# Reading side-chain swaps in a minibinder for a Trm112 family protein

The target is a Trm112 family protein from Thermoprotei, possibly one domain of the full protein.

Target sequence: MRYYFFELLACPVCKSPDLVLVEFRVDESRANVDPAKVRCRETCYLLRRPAAQVPLETCAQCVNKDVVEGVLVCRSCGRWYPIIDGIPRMLDDKFRKVKEDVAWLTSHLDRVPEDVRKLMKWPSLSSQ

The starting minibinder has 86 residues: NHFASIRDVVVAFVRAVRRAKTEEDADRAVEAFERDVLRFERLHPEEVPEQVLELMEYAKRVRKFFPHEEFKIMVFMAERILDFLQ

Structure prediction before any mutation:
């Protein structure tokens, strides 16, 4: 998923747009996209800053990046959502494949900062 | 075919997803959205934001993994893009 799309995502359960992105794998892809035409409105997910504070030079790098693996964490409710094959799996609780999602995230958990890990409440990662 | 703006294409997608009652309905909604976006882009390339193209690709990919009941999350994501397109 392109960095400039993440500000349009929100938690499917609590509807909060206040998401934390943790990248596990980012691919470089040559995009013939004018960075001036792809301006974030509110939040730059590449720099983790308000979009108004981000120079256009950063957007020139951003348009060539694709987040292929990662996790999104809702700051409001603590739900987390895997990004697999470039797709944020933004599913309501009843459609979550909890065992599969937990197993996948556990294999990447060493790459999640401790302050972000503390936000992650559901699905439960347990003490395992 | 007769959309006055890219915003109207996104609105049509929202309506089609809300009305979907079967997996086939959801598939038709995505197919129509892709057709309408690409047609509008061919005619008016400067009037299609990259965010709409990314929504189209996201909808196509998630339809493969999401049952039609959960696919209605596309309504929520598309409505956020409608606010972006004001």

The site includes the target's helical residues Y4, F5, E7 and L8, a stretch from V33 to E42, and a loop from D85 to D92 that leads toward F95. The binder faces it with helices 3 and 4. All structures and outcomes here are computed, and none has been tested experimentally.

Each mutant is made from the best design so far, called the reference, and compared with it.

## E69Y

Problem: Binder E69, on helix 4, only grazes target F95. What would you expect E69Y to do to binding, if anything?

Solution: Probably nothing, so the reference stays. The tyrosine rests against target L91, but this contact apparently adds little.

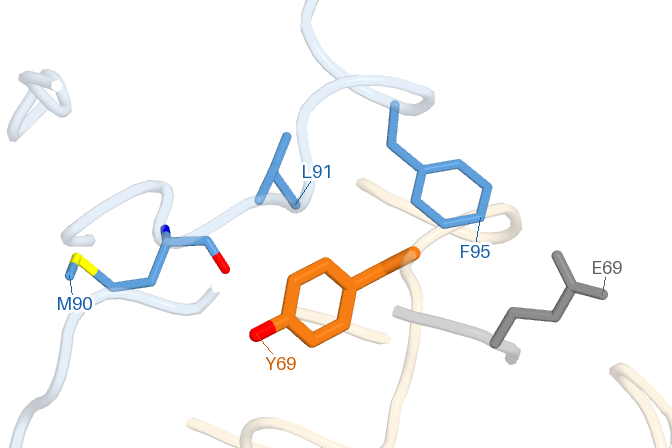
E69Y, with the old side chain in gray, the new one in orange, and target M90, L91 and F95 in blue. The close-ups each come from a single predicted structure, whose polar contacts are dashed; only those that persist from model to model count as bonds in the text.

## E70Y

Problem: Binder E70, on helix 4, touches target L91, D92 and F95, hydrogen bonding to the backbone of D92 despite their like charges. Identify the impact of E70Y.

Solution: Predicted binding is essentially unaffected, and the swap is dropped. Tyrosine keeps only the L91 contact. Relief from repulsion may offset the lost hydrogen bond.

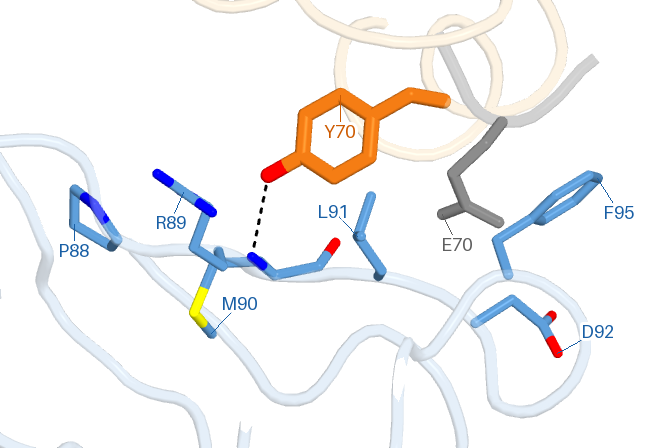
E70Y beside target L91, D92 and F95.

## E50L/F84E

Problem: Binder E50, on helix 3, lies against target Y4, V33 and V38, while F84, on helix 4, meets target L8 and R41. What is the expected effect of E50L/F84E?

Solution: It is expected to diminish binding greatly, and neither swap is kept. The mutant cannot be placed reliably on the target, and this pair alone cannot show which swap is responsible.

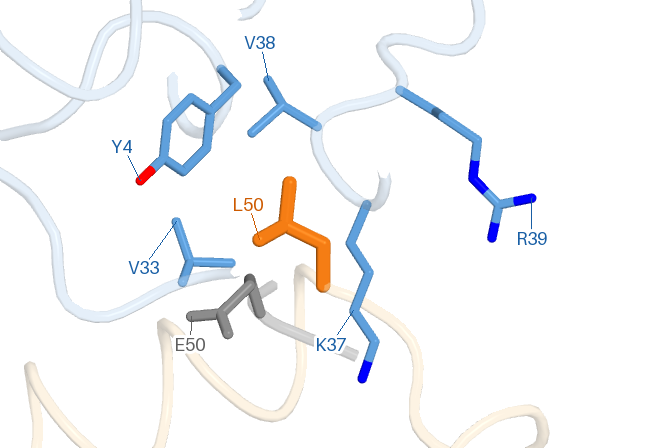
E50L among target Y4, V33, K37, V38 and R39.

## F84E

Problem: Now only binder F84, the ring against target L8 and R41, changes. Sort F84E into one of three bins: stronger binder, weaker binder or no change.

Solution: A much weaker binder is predicted, so the reference stands. Again no dependable binding mode emerges. Glutamate might seem a partner for R41, but losing the ring's cover over L8 probably matters more.

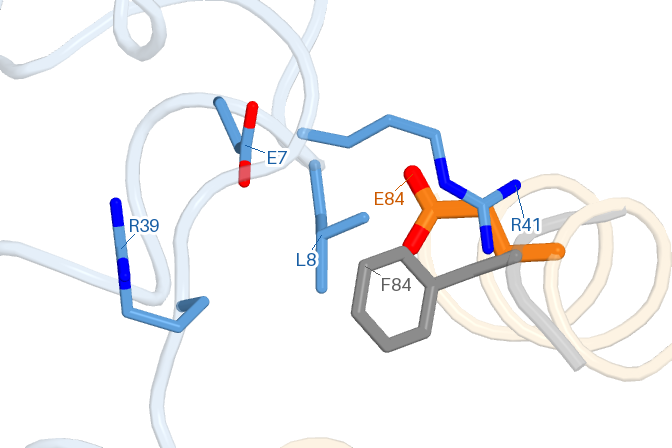
F84E with target E7, L8, R39 and R41.

## Q51I

Problem: Binder Q51, on helix 3, touches target L8. Does Q51I tend to improve or spoil binding?

Solution: In the predictions it seems to do neither, and the reference is unchanged. Isoleucine also touches L8, so a more hydrophobic partner for that leucine appears insufficient by itself.

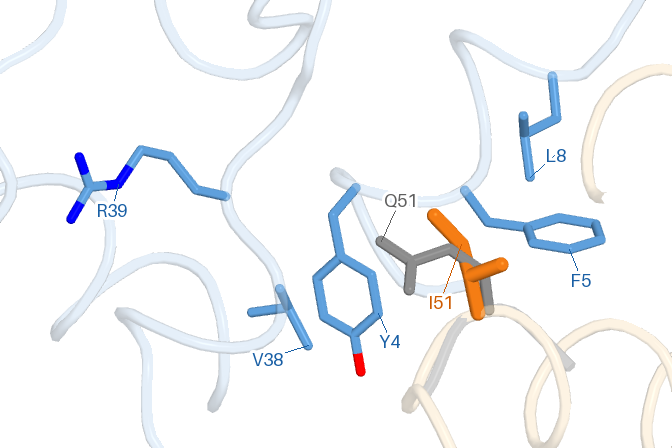
Q51I near target Y4, F5, L8 and V38.

## E70F

Problem: E70F removes the binder glutamate that contacts target L91, D92 and F95. How does this mutant compare with the reference?

Solution: It probably matches the reference and is set aside. The phenylalanine finds no lasting partner on the target. Together with E70Y, this suggests that the glutamate's contacts bring little net benefit.

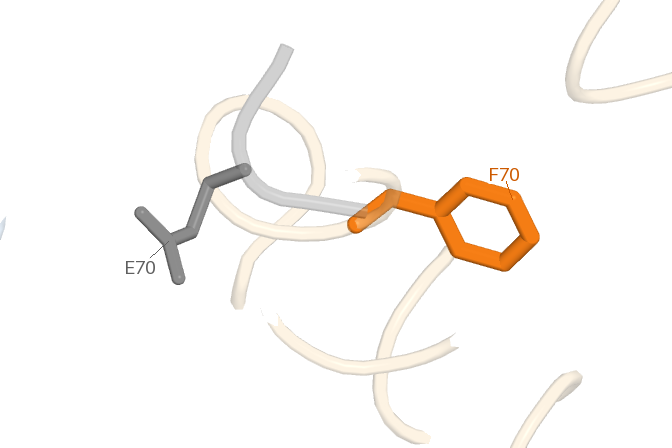
E70F, with no target residue close enough to be drawn.

## F65W

Problem: Binder F65, on helix 3, leans on target I87. What would you expect F65W to do to binding?

Solution: Probably weaken it sharply, so F65 stays. Tryptophan makes no stable target contact, and binder Y58 loses its hydrogen bond to the backbone of target P88. The larger ring may fit poorly and shift the interface.

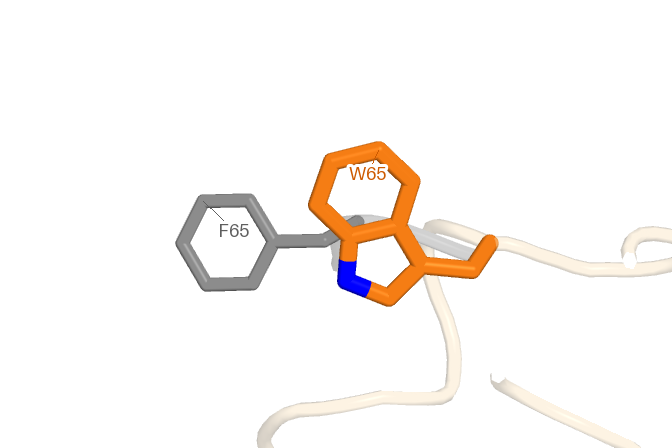
F65W, with no target residue near enough to appear.

## L55E

Problem: Binder L55, on helix 3, sits against target F5. Identify the impact of L55E.

Solution: Predicted binding strength increases, and this mutant becomes the reference. Glutamate still touches F5. Elsewhere, binder F66 gains target I87, and binder E69 and I73 gain target F95, while other contacts disappear. The local chemistry does not explain the gain, though a shift in seating might.

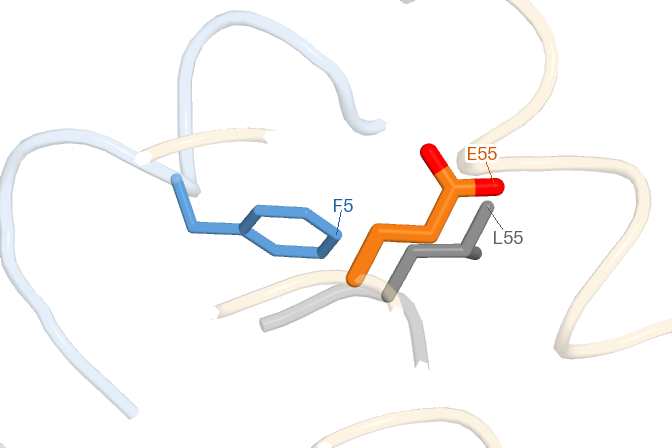
L55E next to target F5.

## F66V

Problem: Binder F66, in the loop between helices 3 and 4, now contacts target I87 and R89. What is the expected effect of F66V?

Solution: It is expected to diminish binding severely and is discarded. Valine merely brushes target L91. It is probably too short to reach the surface that the ring covers.

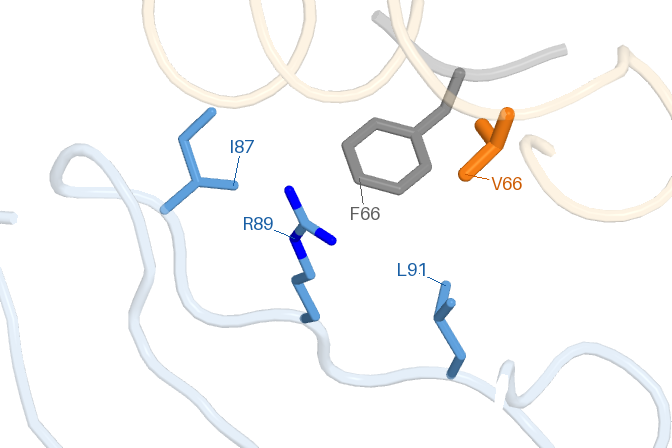
F66V with target I87, R89 and L91.

## E50K

Problem: Binder E50 nestles among target Y4, V33, K37 and V38, sharing a backbone hydrogen bond with K37. Does E50K give a stronger binder, a weaker binder or no change?

Solution: A far weaker binder is predicted, so E50 stays. No trustworthy placement emerges. Lysine may be repelled by target K37, although there are no new contacts to confirm this.

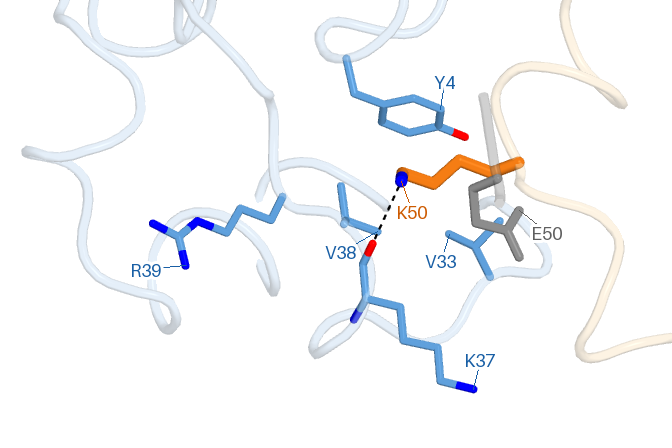
E50K among target Y4, V33, K37, V38 and R39.

## F84W

Problem: Binder F84 touches target L8 and R41, and its backbone hydrogen bonds to R41. Does F84W tend to improve or spoil binding?

Solution: It is predicted to spoil it badly and is not kept. Tryptophan retains those contacts, reaches target R39 and hydrogen bonds to target E7. However, binder Q51 loses its bond to the backbone of target V38, and binder I73 and M74 lose target F95 and L91, respectively. Accommodating the bulk may disturb the fit elsewhere.

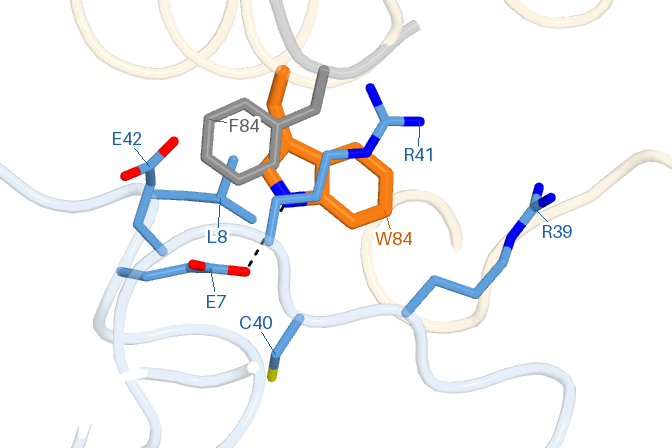
F84W beside target E7, L8, R39 and R41.

## R80T

Problem: Binder R80, on helix 4, forms a salt bridge with target E42, hydrogen bonds to the backbone of target E7, and touches target L8 and P17. Evaluate R80T against the reference.

Solution: It probably falls far short of the reference, which stays. The mutant has no reliable docked arrangement. Threonine lacks both the charge and the reach that these interactions likely require.

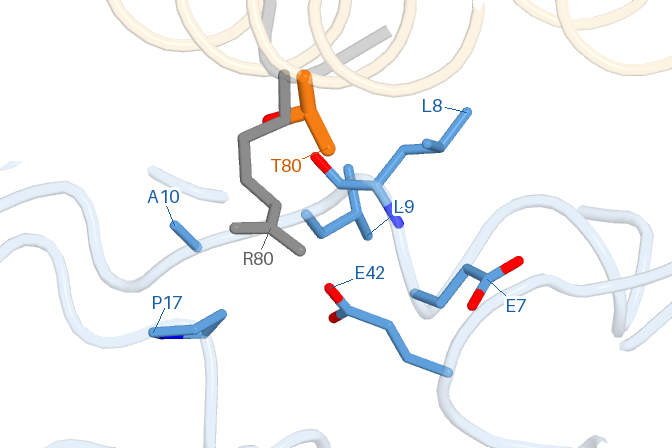
R80T with target E7, L8, P17 and E42.

## V62E

Problem: Binder V62, on helix 3, makes only glancing contact with target I87. What would you expect V62E to do to binding, if anything?

Solution: Probably weaken it greatly, so valine is retained. No convincing complex is predicted. A charge may be costly beside hydrophobic I87, or may upset the binder's own packing.

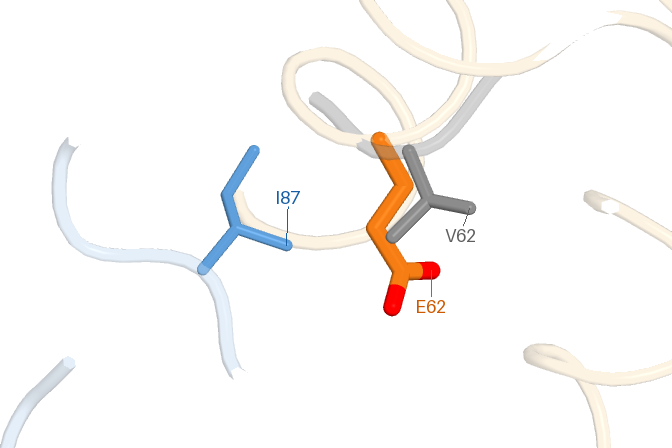
V62E next to target I87.

## I81M

Problem: Binder I81, on helix 4, rests on target L8. Identify the impact of I81M.

Solution: Predicted binding strength decreases steeply, and the swap is dropped. Methionine still touches L8, while binder F66 loses target I87 and binder R80 loses target P17. Other contacts form, so these changes do not readily explain so large a drop.

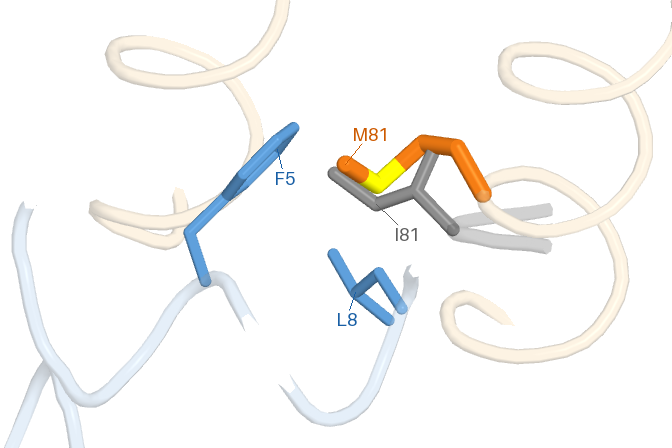
I81M near target F5 and L8.

## Q51I/M77S

Problem: Binder Q51 now touches target Y4, L8 and V38, hydrogen bonding to the backbone of V38. Binder M77, on helix 4, touches target P12. What is the expected effect of Q51I/M77S?

Solution: It is expected to enhance binding, and both swaps join L55E in the reference. I51 keeps only target L8, S77 meets target F5 and L8, and binder Y58 gains target P88. The small serine may let helix 4 settle closer, though this comparison does not separate the two swaps.

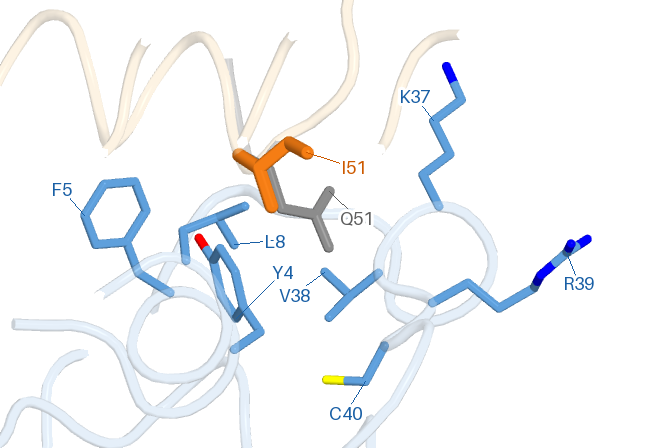
Q51I among target Y4, F5, L8 and V38.

## I81W/F84Q

Problem: Binder I81 touches target L8, and binder F84 now spans target E7, L8, R41 and E42. Sort I81W/F84Q as stronger, weaker or unchanged.

Solution: No real change is predicted, so the reference holds. W81 contacts E7, L8, R41 and E42, while Q84 offers only a backbone hydrogen bond to R41. The new ring seems to take over the old ring's job from one helical turn away.

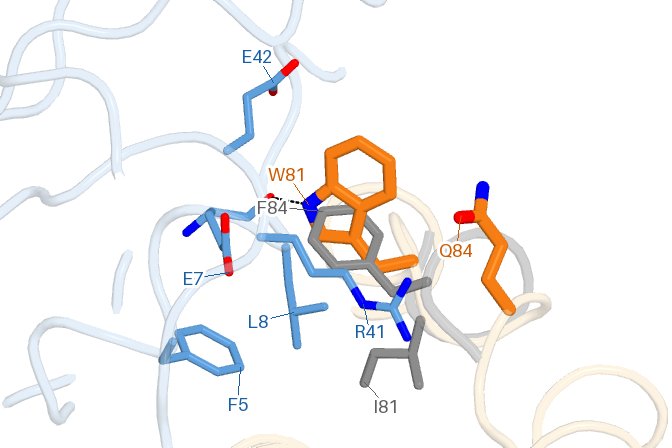
I81W/F84Q with target F5, E7, L8, R41 and E42.

## E55L

Problem: Binder E55 lies against target F5, and E55L restores the starting leucine. Evaluate this mutant against the reference.

Solution: It probably outperforms the reference, and it takes its place. Leucine keeps the F5 contact, while binder S77 trades target F5 and L8 for a backbone-to-backbone hydrogen bond with target A10. A hydrophobic side chain suits F5, but the opposite swap is favored before Q51I/M77S is present, so the preference likely depends on the surrounding residues.

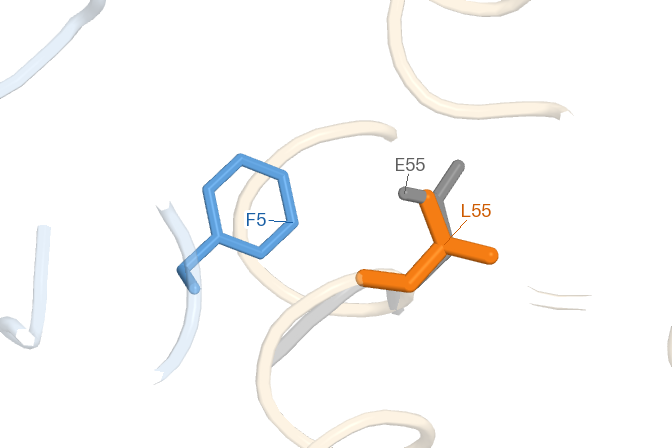
E55L next to target F5.

## I51R/A78H

Problem: Binder I51 touches target L8, while binder A78, on helix 4, skims target F5, L8 and L9. Does I51R/A78H tend to improve or spoil binding?

Solution: It is predicted to spoil it, and neither swap is kept. R51 gains a salt bridge with target E7 and hydrogen bonds to the backbones of target Y4, V38 and R39, while H78 presses on target F5 and L9. However, binder E54 loses target M1 and its bond to the backbone of target R2, and binder Y58 loses its packing against target P88. Either larger side chain may displace helix 3.

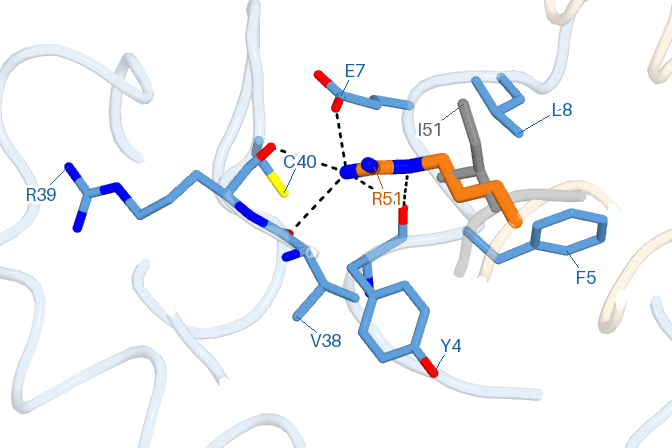
I51R among target Y4, E7, L8, V38 and R39.

## The resulting design

The best design overall is the reference produced by E55L: NHFASIRDVVVAFVRAVRRAKTEEDADRAVEAFERDVLRFERLHPEEVPEIVLELMEYAKRVRKFFPHEEFKIMVFSAERILDFLQ

With position 55 back to leucine, it differs from the start only by Q51I/M77S. It is predicted to bind far better, with a confidently modelled interface. Since Q51I alone changes little, M77S appears to drive the gain, possibly with help from I51.

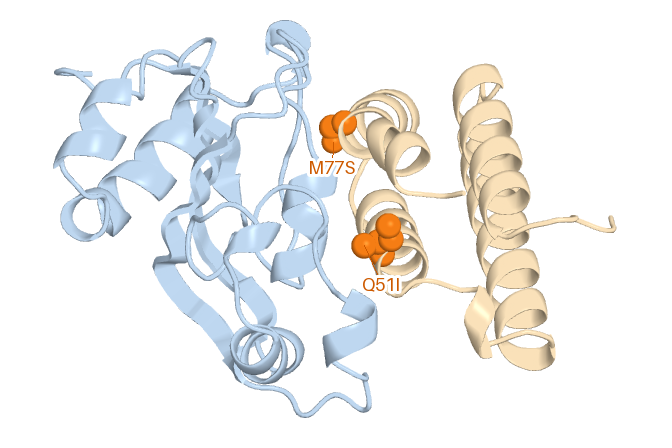
The whole final complex, with the target in pale blue, the binder in pale orange and the Q51I/M77S side chains as orange spheres.

## What this target wants

On binder helix 3, the predictions favor keeping glutamate at 50, near target Y4 and V38. In the best design, binder I51 and L55 cover target L8 and F5, although the preference at 55 depends on context, and binder E54 and Y58 hydrogen bond to the target backbone. Around target I87, the favored binder residues are valine at 62 and phenylalanine at 65 and 66.

On helix 4, the predictions favor a small serine at 77, alongside I51, and arginine at 80 to reach target E7 and E42. They also favor an aromatic ring against target L8 and R41, supplied by binder F84 with I81, or about equally by W81 with Q84. Aromatic swaps at binder 69 and 70 make little difference.

The predictions argue against lysine at binder position 50, glutamate at 62 or 84, shorter side chains at 66 or 80, methionine at 81, and tryptophan at 65 or 84. Extra contacts, as with F84W and I51R/A78H, do not ensure better predicted binding, so judge each swap by how the whole interface responds.